Side-chain substitutions in a nanobody against a SiaC family protein

The surface this nanobody covers is mostly helical, with a hydrophobic patch beside a run of acidic side chains that continues into a loop. It belongs to a SiaC family regulatory phosphoprotein domain-containing protein from Bacteroidota. All structures and binding outcomes here are computed predictions, not measurements.

Target sequence: MSVLEIPAKEAAPYVRFDEENATLQLKGKSYDDDVVMLFTMLRSKLKAFGDKNPEKLDVNIYLKYFNTSSSKCLFDLLMELKNMEDKGTKLKIIWNFVEGDEEMGEEIEDFRDSLDMDFDIEPLAEDL

Starting nanobody: EVQLVESGGGLVQPGGSLTLSCAASGFEIWFKHMAWYRQAPGKKRELVAYITFNDKTKYMDSVKGRFTISRDNAKNSVYLQMNSLRAEDTAVYYCAKLKRITPVVTTSEVSYWGQGTLVTVSS

Numbering is sequential along each chain and follows no antibody scheme. Initially, the binder's W30 and F31 in CDR1 and F53 in CDR2 surround target F75, while binder H33 meets target S114. The binder's K32 and K97 pair with target D110, and its R100, in CDR3, pairs with target D113 and D116. Each trial modifies the template, meaning the best design so far, and is judged against it.

The first trial combines W30R and F53I, and the binder is predicted to end up binding far worse. In the template, W30 lies against target S71, K72 and F75, and F53 against target F75, M79, S114 and L115. The variant cannot be placed reliably. Losing two aromatic rings is a plausible cause, but their effects cannot be separated.

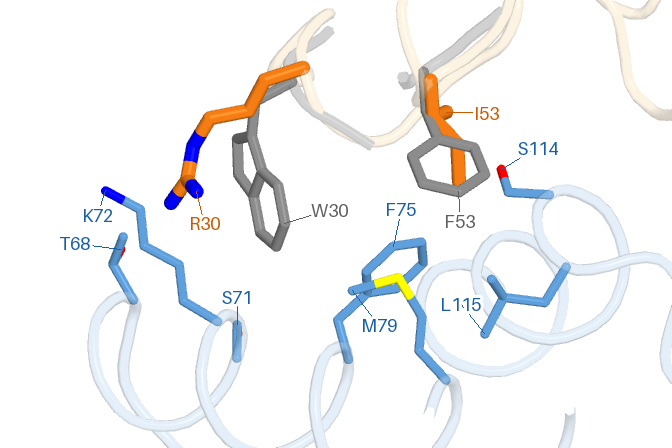
W30R and F53I laid onto the template's pose near target K72, F75 and M79, with old side chains gray, new ones orange and target residues blue. Throughout, dashed lines are the polar contacts of just the one model drawn; the discussion ignores those that don't recur across predictions.

Making F53W and E109N together favors predicted binding. W53 keeps the phenylalanine's packing partners and adds a hydrogen bond to the backbone of target S114, as an indole NH can and a phenyl ring cannot. Binder position 109, in CDR3, has no consistent target contact before or after, so the tryptophan is the likelier contributor, although it is not tested alone. Binder R100 also gains a hydrogen bond to the backbone of target R112, while binder K99 leaves target D113. Both substitutions enter the template.

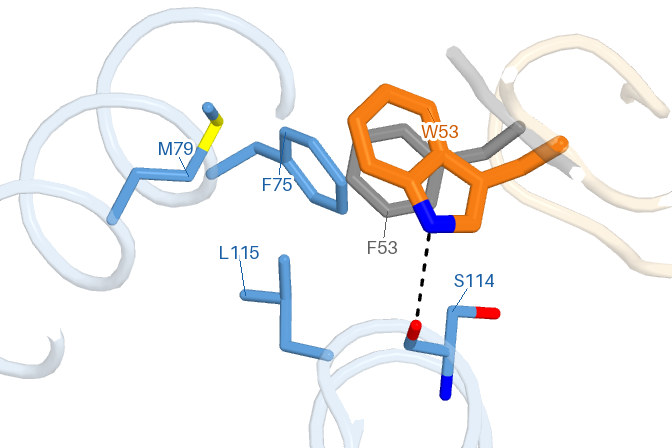
F53W beside target F75, M79, S114 and L115.

W53N, compared with this new template, produces far looser modelled binding, with no dependable pose. Asparagine can donate a hydrogen bond too, but is probably too small and polar to cover target F75, M79 and L115. W53 stays.

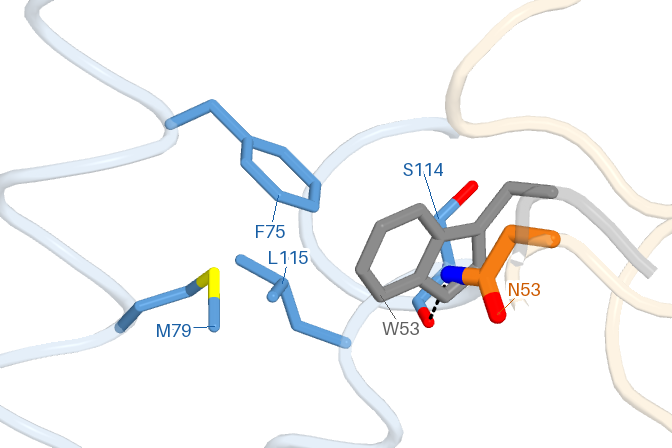
W53N beside target F75, M79, S114 and L115.

F31D is predicted to weaken binding greatly. The template's F31 rests against target F75, E107, D110 and F111, and the variant finds no convincing position. Aspartate removes the ring and would bring a negative charge close to two acidic residues, both likely penalties.

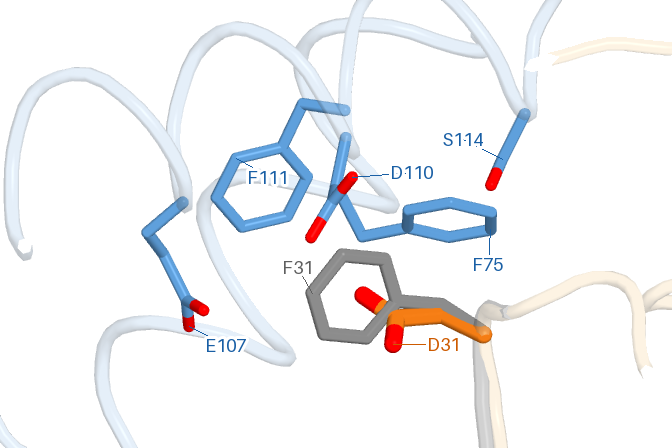
F31D laid onto the template's pose among target F75, E107, D110 and F111.

Variant F31Y shows essentially no change in predicted affinity. Tyrosine loses the contact with target E107 but retains target F75, D110 and F111, along with the backbone hydrogen bond to target S114. The site seems to tolerate a hydroxyl when the ring remains. With nothing gained, the template keeps F31.

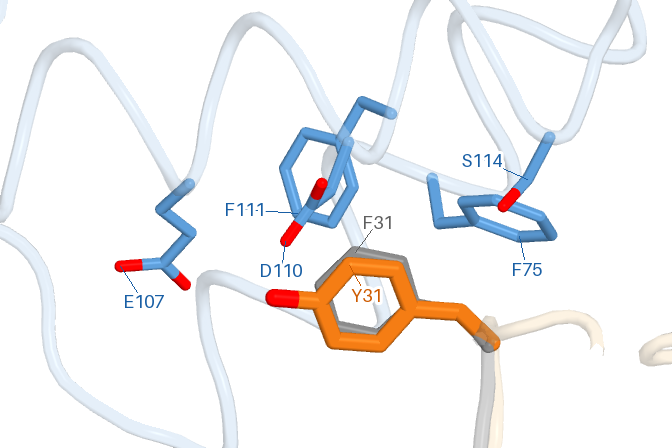
F31Y among target F75, E107, D110, F111 and S114.

As for F31N with R100S, the binder is expected to bind far worse, and its placement is uncertain. Short polar groups replace both the ring against target F75 and F111 and the positive charge paired with target D113 and D116. Either loss could be responsible.

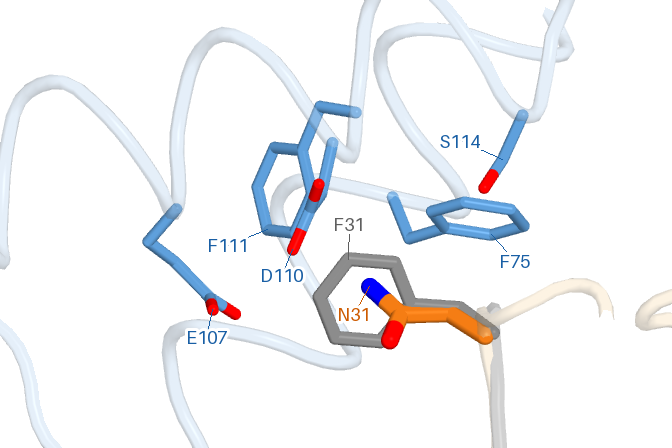
F31N among target F75, E107, D110 and F111.

Introducing E28L and R100Q strongly disfavors modelled binding and leaves no reliable pose. Binder E28, in CDR1, only grazes target T68, whereas R100 makes salt bridges and also hydrogen bonds to the backbone of target R112 and M117. Neutral glutamine cannot form salt bridges, which makes it the stronger suspect, though leucine may contribute.

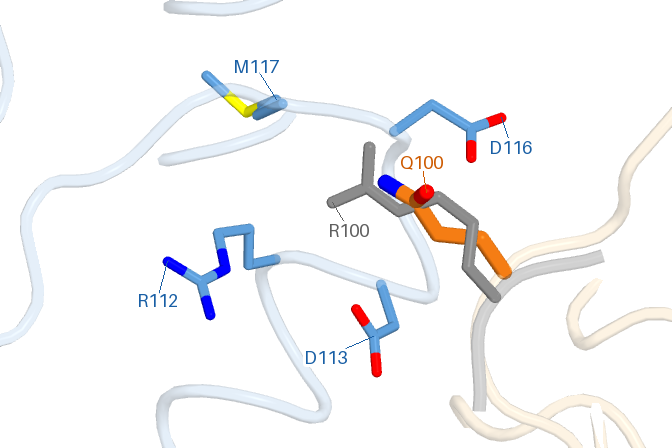
R100Q near target R112, D113, D116 and M117.

E28W, compared with the template, produces looser predicted binding. Like glutamate, tryptophan merely brushes target T68, so its large surface finds little to cover. Elsewhere, binder R100 loses its hydrogen bond to the backbone of target R112. The local contacts do not explain the decline, and E28 stays.

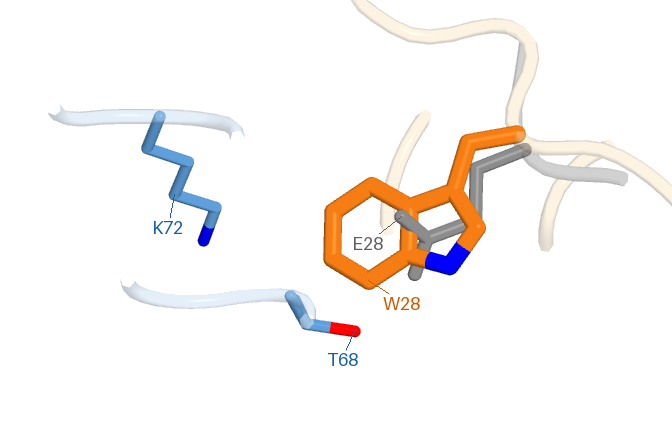
E28W near target T68 and K72.

R100L is predicted to weaken binding sharply. Leucine still touches target D116, but the salt bridges to target D113 and D116 disappear, as do the hydrogen bonds to the target backbone. This single substitution suggests that hydrophobic contact cannot replace arginine's charge and hydrogen-bond donors along this acidic stretch.

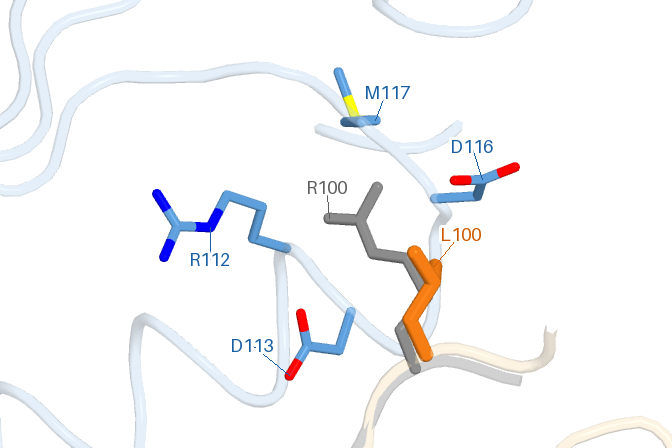
R100L near target R112, D113, D116 and M117.

The variant carrying K32G and R100E shows a large loss in computed affinity and has no trustworthy pose. Glycine removes the side chain that pairs with target D110, and glutamate would face target D113 and D116 with a like charge. Both plausibly spoil the electrostatic match, in unknown proportions.

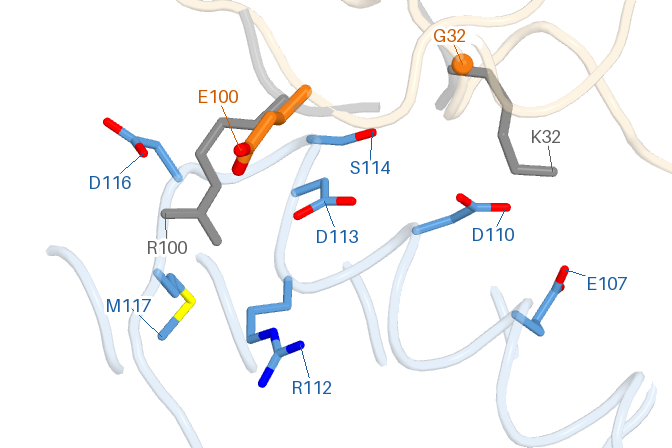
K32G and R100E laid onto the template's pose near target D110, D113 and D116.

With W30L and W53V, the binder ends up binding far worse in the prediction, and no clear arrangement emerges. The template's tryptophans both touch target F75, and their replacements are hydrophobic but smaller. Hydrophobicity alone therefore seems insufficient at one or both positions. Valine also lacks a side-chain donor for the backbone of target S114.

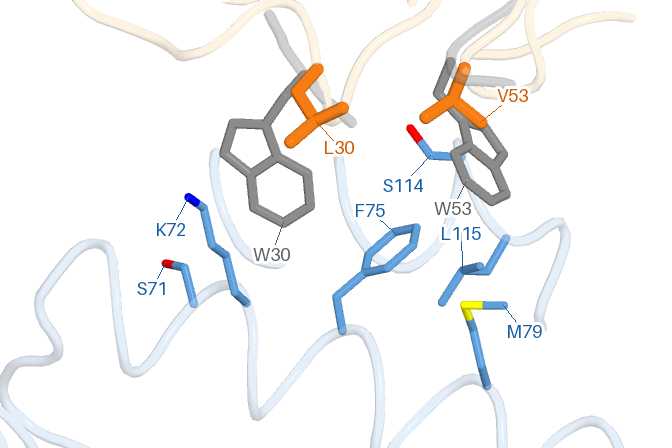
W30L and W53V laid onto the template's pose near target K72, F75, M79 and S114.

H33L, within CDR1, disfavors predicted binding. Leucine sits against target S114 just as histidine does, so the contacts give no clear reason. Histidine's flat shape or polarity may suit the serine better, and the template retains it.

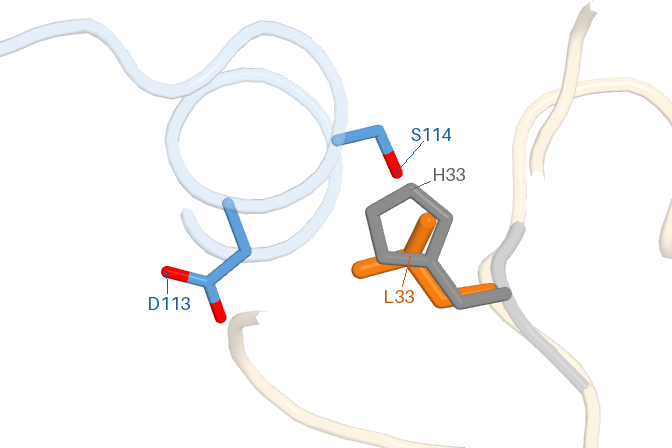
H33L beside target D113 and S114.

K97F in CDR3 produces looser modelled binding than the template. The salt bridge to target D110 gives way to a glancing contact, consistent with an uncharged ring being a poor partner for a carboxylate. Binder K32 also stops packing against target D110, and binder R100 loses its hydrogen bond to target R112. K97 stays.

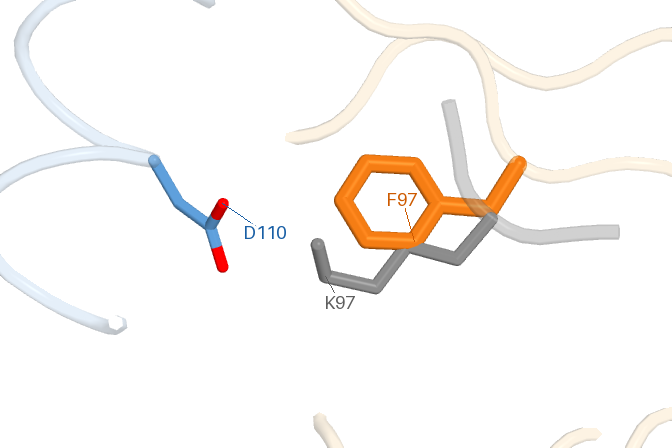
K97F beside target D110.

F31I is predicted to weaken binding. Isoleucine preserves the contacts with target F75 and F111 and the backbone hydrogen bond to target S114, but no longer reaches target E107 or D110. The penalty is smaller than for aspartate, suggesting that an aliphatic side chain does part of the ring's work.

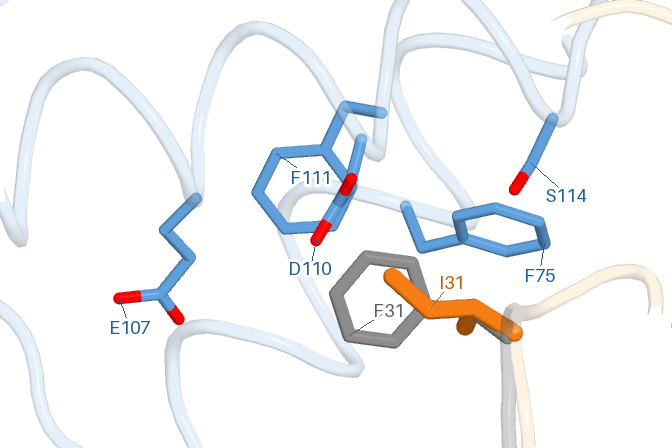
F31I among target F75, E107, D110, F111 and S114.

The variant with W30Y and R100K shows a large loss in predicted affinity. Y30 touches target K72 but gives up target S71 and F75. K100 lies against target D113 and forms a salt bridge only with target D116, making none of arginine's hydrogen bonds to the backbone. Both substitutions conserve chemical class, yet each sheds contacts, so neither can take the whole blame.

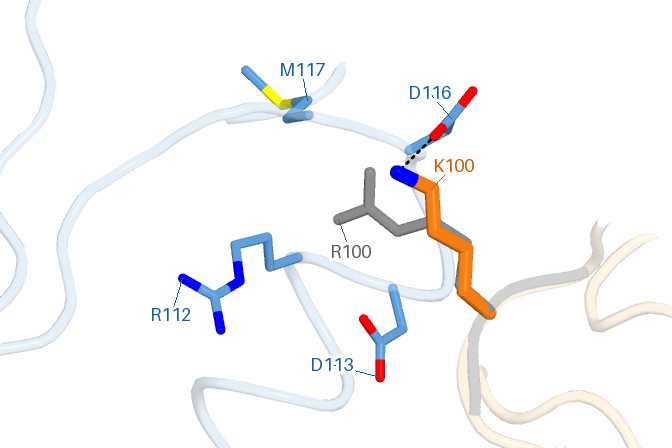
R100K near target R112, D113, D116 and M117.

As for H33Y, the binder is expected to bind far worse. Tyrosine trades packing against target S114 for a hydrogen bond to its backbone, while binder R100 loses its hydrogen bond to target R112 and its packing against target D113. The larger ring may shift the neighbouring loop, costing more than the new bond returns.

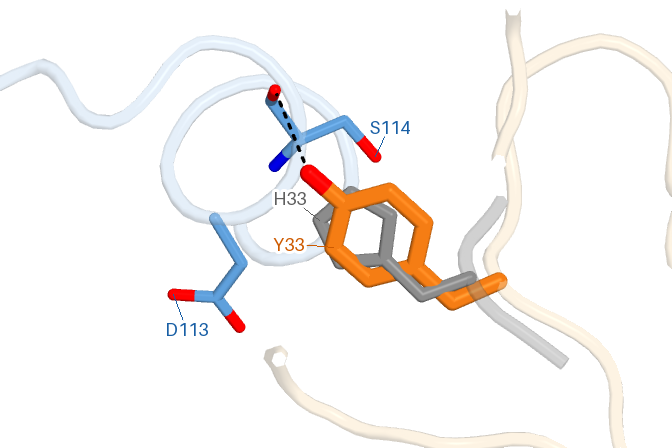
H33Y beside target D113 and S114.

Pairing H33Q with R100W strongly disfavors computed binding, and the binder's position is unresolved. Glutamine replaces the ring beside target S114, and tryptophan cannot reproduce the salt bridges to target D113 and D116. The result agrees with the single substitutions at both positions without showing which change matters more.

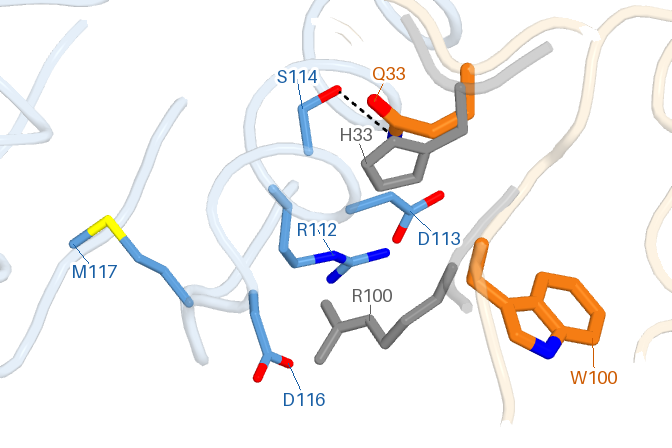
H33Q and R100W near target D113, S114 and D116.

K32R, compared with the template, produces tighter predicted binding. Arginine keeps the packing and salt bridge with target D110, and the binder's Y112, in CDR3, now rests against target E106. The broader guanidinium group may engage the carboxylate more favorably or let the loops settle differently, though its unchanged partner leaves the cause open. R32 enters the template.

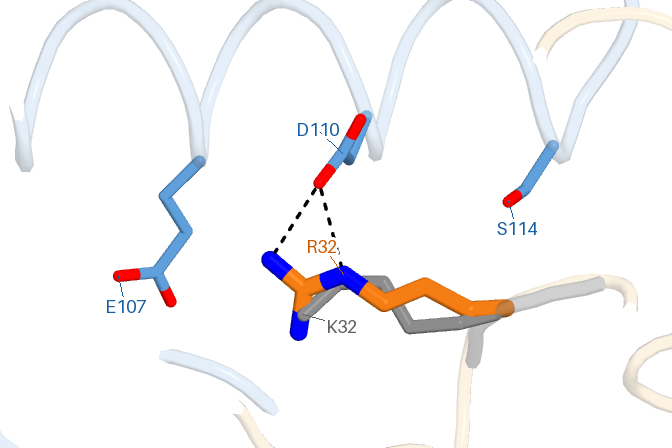
K32R near target E107, D110 and S114.

The best design of the series carries K32R, F53W and E109N. It is predicted to bind far better than the starting nanobody, and its interface is modelled with confidence.

Final nanobody: EVQLVESGGGLVQPGGSLTLSCAASGFEIWFRHMAWYRQAPGKKRELVAYITWNDKTKYMDSVKGRFTISRDNAKNSVYLQMNSLRAEDTAVYYCAKLKRITPVVTTSNVSYWGQGTLVTVSS

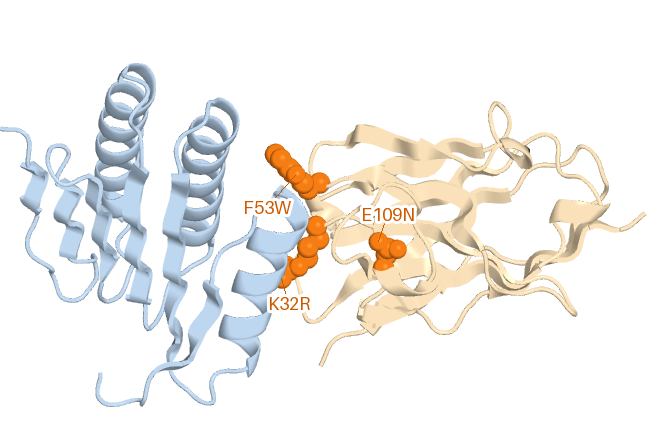
The final complex, with the target pale blue, the binder pale orange and the side chains that differ from the start as orange spheres.

Against this target, the predictions favor aromatic side chains around the hydrophobic patch centred on its F75. Tryptophan at binder position 53 covers target M79 and L115 and hydrogen bonds to the backbone of target S114. Position 31 accepts phenylalanine or tyrosine, does less well with isoleucine and fares far worse with aspartate. Tryptophan is the supported choice at position 30, although it is replaced only in combination with other substitutions.

Along the acidic stretch, the predictions favor positive charge. Arginine at binder position 32 and lysine at 97 share target D110, while arginine at 100 reaches target D113, D116 and, in the final design, D118, as well as the backbone of target M117. Histidine is preferred to leucine or tyrosine at position 33. Binder Y112 packs against and hydrogen bonds to target E106, though its contribution is untested. The changes to avoid are those that shrink the aromatic cluster, remove or reverse the positive charges facing the target's aspartates, or place bulkier rings at binder positions 28 and 33.